# Designing a helical minibinder against a bacterial winged helix-turn-helix regulator

The starting design was an 86-residue minibinder, modelled as two long helices joined by a loop. Its target was a winged helix-turn-helix transcriptional regulator from bacteria.

Target sequence: MIRPETRELVNRAVRQCLAVRLRLLNRVLSGLYDDALRSLGLRVGQFNLLMGVGAMGPVRPGALAEVLHMDKSTMSRDIDRMCKQGWIASSPAEGARGLALTLTPAGENLLARAMPAWELAQAQAAAQLGPDAVVAVHAAAAGCGFPPSR

Starting design: NREEIRREIERLKRERAEYQKIARAIMAELKVLIRLVLRAAKPDPNSAEFQRLYRKFKPVNDEFTEVAGILTDLTREIALLEAQLQ

Modelled complex:
Amino acid sequence: MIRPETRELVNRAVRQCLAVRLRLLNRVLSGLYDDALRSLGLRVGQFNLLMGVGAMGPVRPGALAEVLHMDKSTMSRDIDRMCKQGWIASSPAEGARGLALTLTPAGENLLARAMPAWELAQAQAAAQLGPDAVVAVHAAAAGCGFPPSR
Amino acid sequence: NREEIRREIERLKRERAEYQKIARAIMAELKVLIRLVLRAAKPDPNSAEFQRLYRKFKPVNDEFTEVAGILTDLTREIALLEAQLQ
């Protein structure tokens, strides 16, 4: 079996690890949003992309990935699928290299239809966390630069 | 001066405590409404029953969101003032 000194280290890590706790909360909360959005054919990651493109568009994919702190390859696959669905349009960036993303009318309509379900998931997440933790999450995210100050 | 900063921190902490009580009360009501909406209409956000219950849910959720924003602002302001006493 493992040595006593190793078990003591493991026990201390389990009691203290923020990374494990944050990963658990992310999975639990993301599930609430995915459940609420399922009837629209959306997952929370795609909904976040609709919001990001809506807020920042026309926007380059790289700039969007930076703001959302998303893995670039994961975002690229989701953007490709959402373009094929007709929700996001990709066009040459004005006066620059590469492509810019915008919402299509269908993407705008989907976002509007999703808002009540998303708001229910927001409320469920707030209930899961409790009011004090909601405030703490907002403060912590602000310390990491979200939302961006642009 | 430092004494004025301490008095302001105490005032803000009292205000925060009042809003914390308000937020908890709103959350208790919100939890009931969330349960009702989930029972009635979870699979179809466009059903008439979902829309009816959603109309009851939304103003309570908006109020909670507003109070949570107030608490976030108060917490940030208290932290800034406490840093001045460092």

All structures and binding outcomes described here were computed, and none was measured.

The binder lay along a helical stretch of the target, from P116 to V135. Residues numbered above 100 are the target's, and the rest are the binder's unless stated otherwise. On helix 1, M27, L30, K31, I34, V37 and L38 covered a largely nonpolar strip formed by L120, A123, Q124, A126, A127 and P131, while R24 made a salt bridge with D132. In the loop, P45 touched the target's S39.

On helix 2, F50 and Y54 rested against P116, F57 spanned E119, L120 and A123, F64 met A126 and P131, and L71 reached V135. The acidic E119 accepted a hydrogen bond from Y54 and paired with K58, but also lay close to the like charge of D62. Each round tested a single swap on the current lead, the best design up to that point.

## Helix 1 along A123 to D132

Round 1 made the swap M27E, and predicted binding was sharply reduced. M27 had stretched across A126, A127 and P131, a patch with little to offer a charged side chain. With glutamate there, the binder could not be placed reliably on the target, so no new contacts could be read. The likely cause was the loss of a flexible, greasy side chain, together with the cost of stripping water from a carboxylate that had no partner.

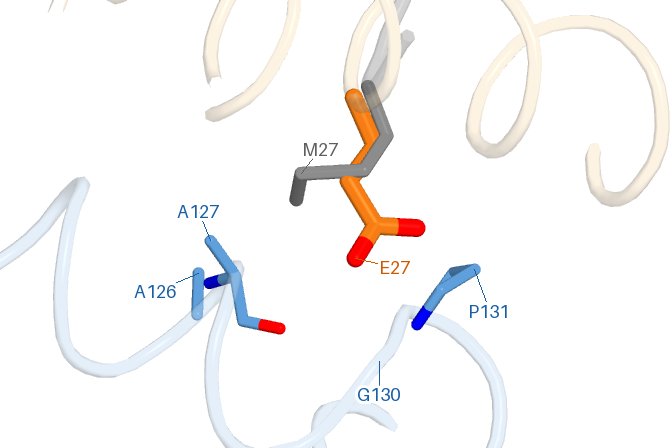
The M27E swap beside target residues A126, A127, G130 and P131, with the old side chain in gray, the new one in orange and the target's residues in blue. Each close-up shows one of several predicted models, with close polar atoms joined by dashes; the discussion ignores those that don't recur across predictions.

R24V, in round 2, left predicted binding essentially unchanged. The short valine gave up the salt bridge to D132 and only grazed P131, while T72 picked up a contact with H138. This suggested that the bridge contributed little, as is common for ion pairs that compete with surrounding water. The starting design remained the current lead.

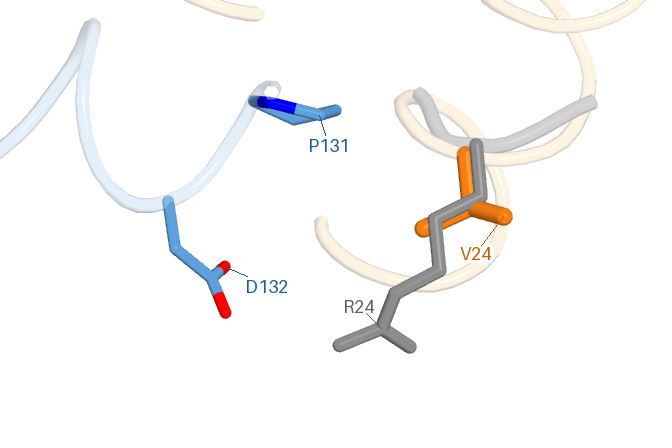
Binder position 24 in the R24V swap, shown with target residues P131 and D132.

The round 3 swap, L30Y, was expected to reduce affinity greatly. Tyrosine still lay against A123, as leucine had, but the contacts around it changed. M27 lost A126, Y54 lost its nonpolar contact with P116, and F57 lost E119, while the binder's A23 gained P131 and T72 gained H138. The larger ring probably did not fit in the space over A123 and pushed both helices out of position.

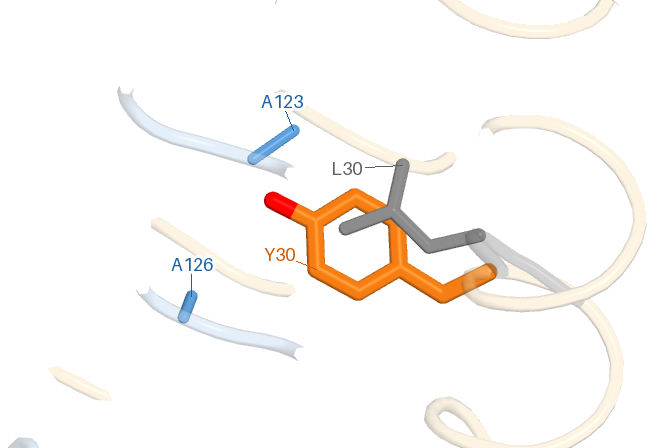
L30Y and the target's A123 and A126.

## The flanks, near P116 and E119 and near A127 to D132

In round 4, Y54F improved predicted binding. The ring stayed against P116, and removing the hydroxyl ended the hydrogen bond to E119. A hydrogen bond at an interface helps only if it repays the water contacts that both partners surrender, and this one may not have done so. Phenylalanine offered the same flat face to the proline without that cost. The Y54F design became the current lead.

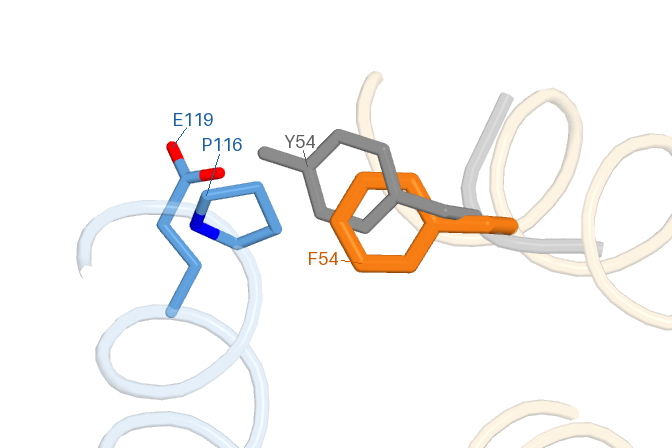
Y54F with target residues P116 and E119.

Predicted binding was reduced by K31Y in round 5. Lysine had leaned on A127, and tyrosine kept that contact while adding a hydrogen bond to the backbone of the same residue. Farther away, T72 reached A139 and D73 formed a salt bridge with R150. These gains did not explain the poorer result, though a rigid ring may have suited the spot less well than a flexible lysine.

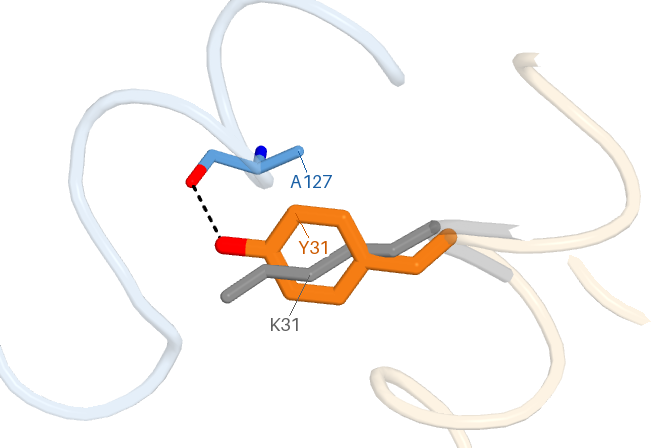
K31Y next to the target's A127.

Round 6 tried N61A, with no appreciable change in predicted binding. Asparagine had only brushed E119 and A123, and alanine made no consistent contact with the target. Elsewhere, F54 gained a contact with E119 and the bridge from R24 to D132 disappeared. The amide at position 61 therefore seemed dispensable, and the swap was not carried forward.

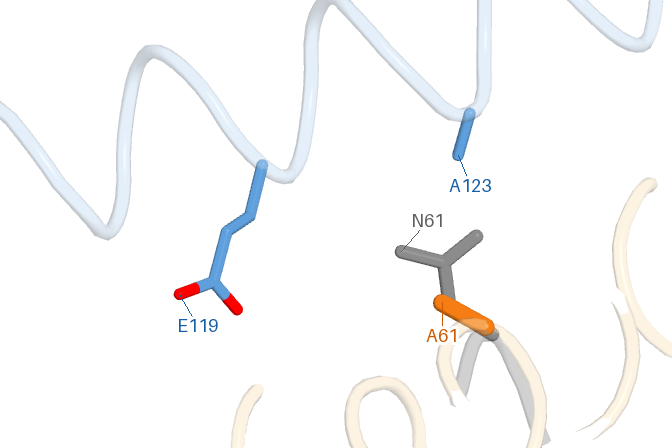
N61A shown with E119 and A123 of the target.

With R24F in round 7, predicted binding again stayed about the same. The ring lay against P131 and D132, replacing the salt bridge with surface contact. Arginine, valine and phenylalanine differ widely in size and charge, yet they fared alike, which suggested that position 24 was a tolerant site on the rim of the interface. The current lead kept R24.

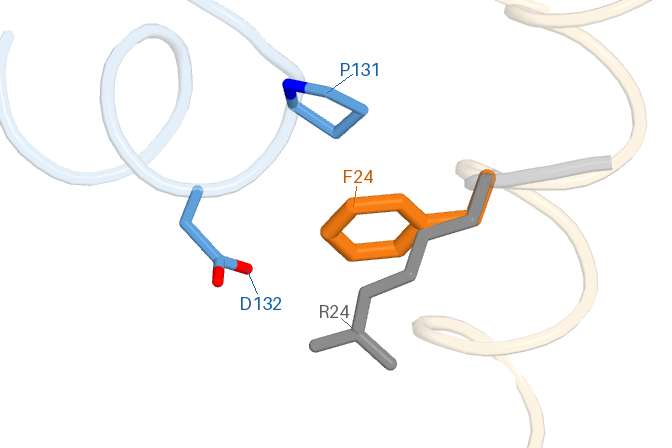
R24F alongside target residues P131 and D132.

F54L followed in round 8 and was expected to reduce affinity. Phenylalanine had covered P116, whereas leucine found no lasting hold on the target. Being hydrophobic was evidently not enough here. Aromatic faces stack well against proline, and both tyrosine and phenylalanine had reached P116, so the position appeared to want a ring, preferably without the hydroxyl.

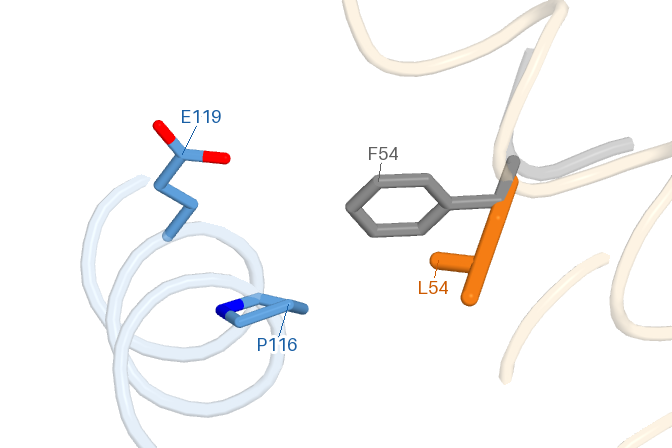
F54L with the target's P116 and E119.

## Helix 2 near V135 and A139

Round 9 introduced T75V, and predicted binding was improved. Threonine had made slight contact with V135, and valine made similarly slight contact with both V135 and A139. Nearby, T72 settled against A139 and R76 against A142.

Valine has nearly the shape of threonine, with a methyl in place of the hydroxyl, and is somewhat more comfortable in a helix. Since its own contacts were light, the benefit may have come from letting this part of helix 2 sit closer to a nonpolar stretch of the target. The design carrying Y54F and T75V became the current lead.

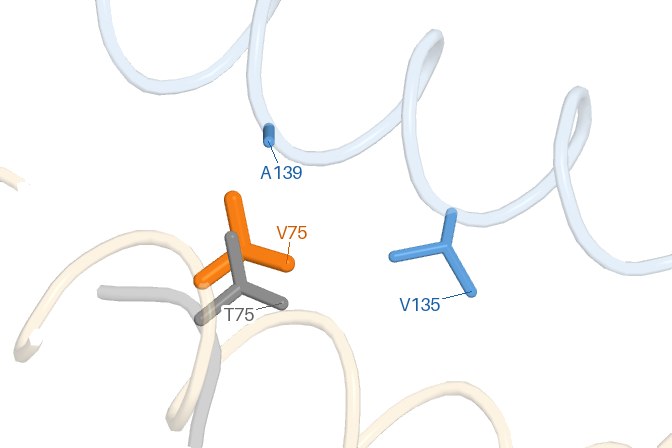
T75V near target residues V135 and A139.

## Around L120, A123 and D132

The swap in round 10 was L38F, which reduced predicted binding. Leucine had fitted against L120 and Q124, but phenylalanine lost L120 and only skimmed Q124. Contacts appeared between L30 and A123, F50 and P116, and V75 and V135, without making up the difference. The flat ring probably could not nest against L120 as the branched leucine had.

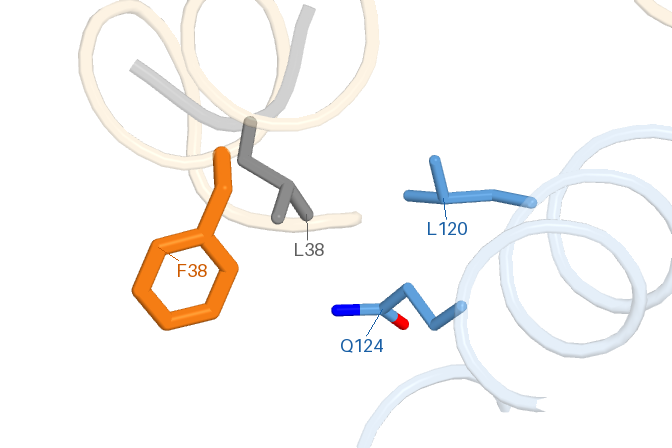
L38F with L120 and Q124 of the target.

Predicted binding was unchanged by Q20R in round 11. Glutamine had hardly reached D132, and the longer arginine formed a salt bridge with it. The contacts that L30, F50 and V75 had gained in round 10 appeared here too. Together with the swaps at position 24, this suggested that pairing with D132 mattered little, whether a bridge was added or removed. Q20 was retained.

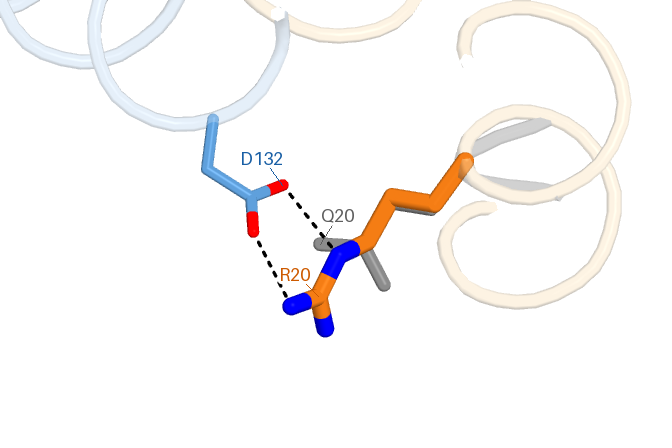
Q20R beside the target's D132.

In round 12, N61I was expected to reduce affinity. Isoleucine made firmer contact with A123 than asparagine had, but V37 lost L120, and L38 lost both L120 and Q124. The loop engaged instead, with P43 against L120, D44 hydrogen-bonded to the target's S39, and P45 against the target's L40. Since alanine had been tolerated, the trouble was probably the branched bulk of isoleucine, which may have tilted the end of helix 1 away from the target.

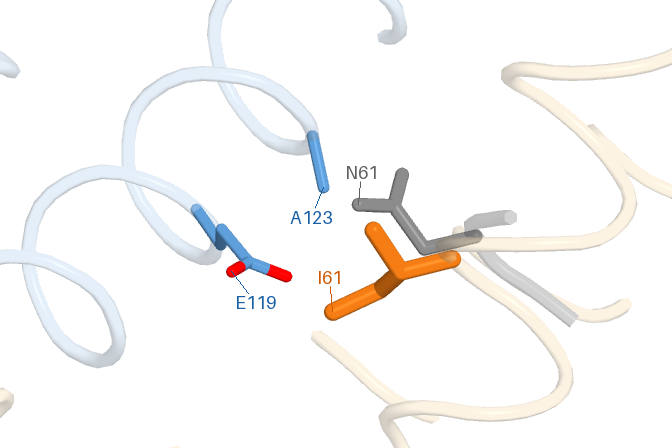
N61I with target residues E119 and A123.

## The loop and the L120 patch

P43K, tested in round 13, made no real difference to predicted binding. Neither the proline nor the lysine held a consistent contact with the target. Trading a rigid residue for a flexible, charged one can alter a loop, but this position seemed too far from the target's surface for that to matter. The swap was set aside.

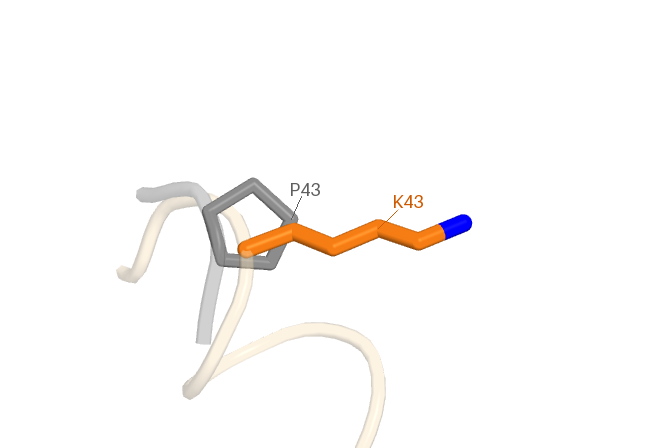
P43K in the binder's loop, with no target residue near enough to be drawn.

Round 14 brought V37T, and predicted binding held steady. Threonine sat against L120 just as valine had. The two share a branched shape, so a methyl group could plausibly maintain the contact while the hydroxyl faced water. With nothing gained, the current lead kept V37.

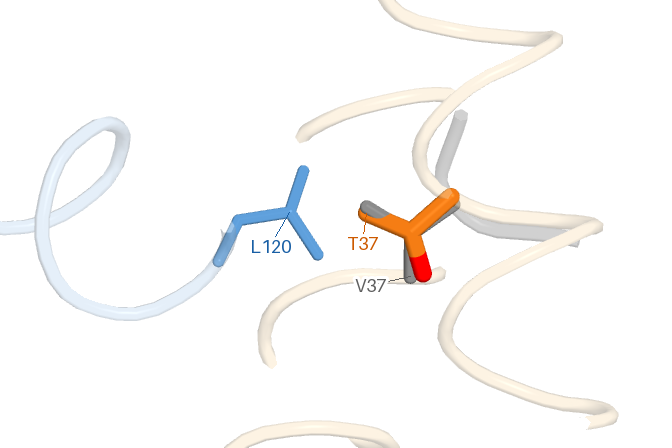
V37T and the target's L120.

After F57G in round 15, predicted binding was reduced. The ring had spread over E119, L120 and A123, and glycine left nothing to engage them. L38 also lost L120, while L30 gained A123, P43 gained L120 and P45 reached the target's L40. The binder appeared to shift around the gap left by the ring. Glycine also tends to destabilize helices, which may have added to the loss.

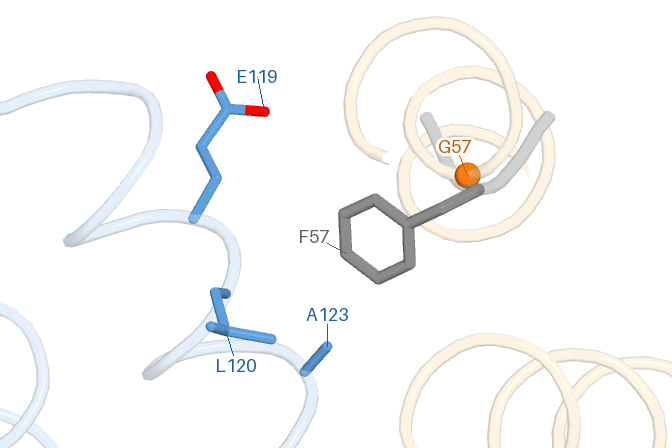
F57G with target residues E119, L120 and A123.

## Helix 2 over A126, P131 and V134

F64M, in round 16, was expected to reduce affinity severely. In the current lead, F64 lay among A126, P131 and V134, and methionine kept only P131. Although it is hydrophobic and of comparable length, its narrow, flexible chain apparently could not cover the patch as a broad ring did.

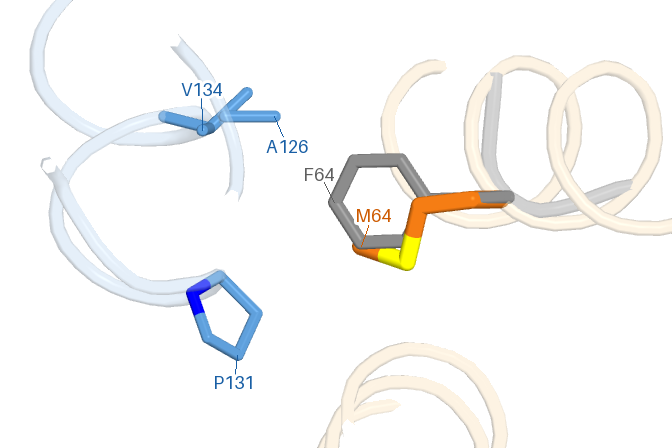
F64M among the target's A126, P131 and V134.

Round 17 tested F64L, and predicted binding was again greatly reduced. Leucine lost P131 and V134 and made only glancing contact with A126. Farther along the helix, T72 lost A139 and R76 lost A142. That two different nonpolar replacements fared so poorly pointed to a need for the size and shape of phenylalanine, which may also have held the rest of helix 2 against the target.

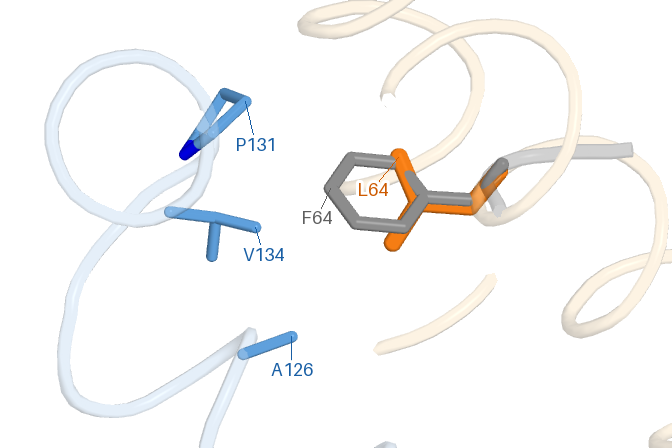
F64L shown with target residues A126, P131 and V134.

## The resulting design and what the target favors

The best design overall was the one from round 9, carrying Y54F and T75V. Its predicted binding was improved over the start, and its interface was modelled with confidence along the target's helices from P116 to G143.

Final design: NREEIRREIERLKRERAEYQKIARAIMAELKVLIRLVLRAAKPDPNSAEFQRLFRKFKPVNDEFTEVAGILTDLVREIALLEAQLQ

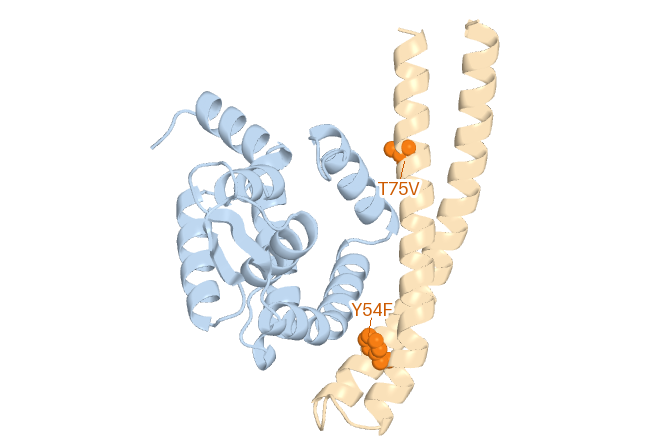
The whole final complex, with the target in pale blue, the binder in pale orange and the side chains that differ from the start as orange spheres.

The predictions favored closely fitted nonpolar side chains over a surface rich in alanine, proline, leucine and valine. The most sensitive positions were 27, 30 and 64, where the preferred residues were methionine across A126, A127 and P131, leucine near A123, and phenylalanine among A126, P131 and V134. They also favored phenylalanine at 54 against P116 and at 57 over L120 and A123, leucine at 38 against L120 and Q124, lysine over tyrosine at 31, and valine over threonine at 75. I34, K58, L71, T72 and R76 contributed contacts as well, but were never varied.

Positions 20, 24, 37 and 43 tolerated the swaps tried, and salt bridges to D132 brought no clear predicted benefit. The changes to avoid, on these predictions, were an acid at 27, aromatic rings at 30, 31 or 38, branched bulk at 61, and the loss of the ring at 54, 57 or 64.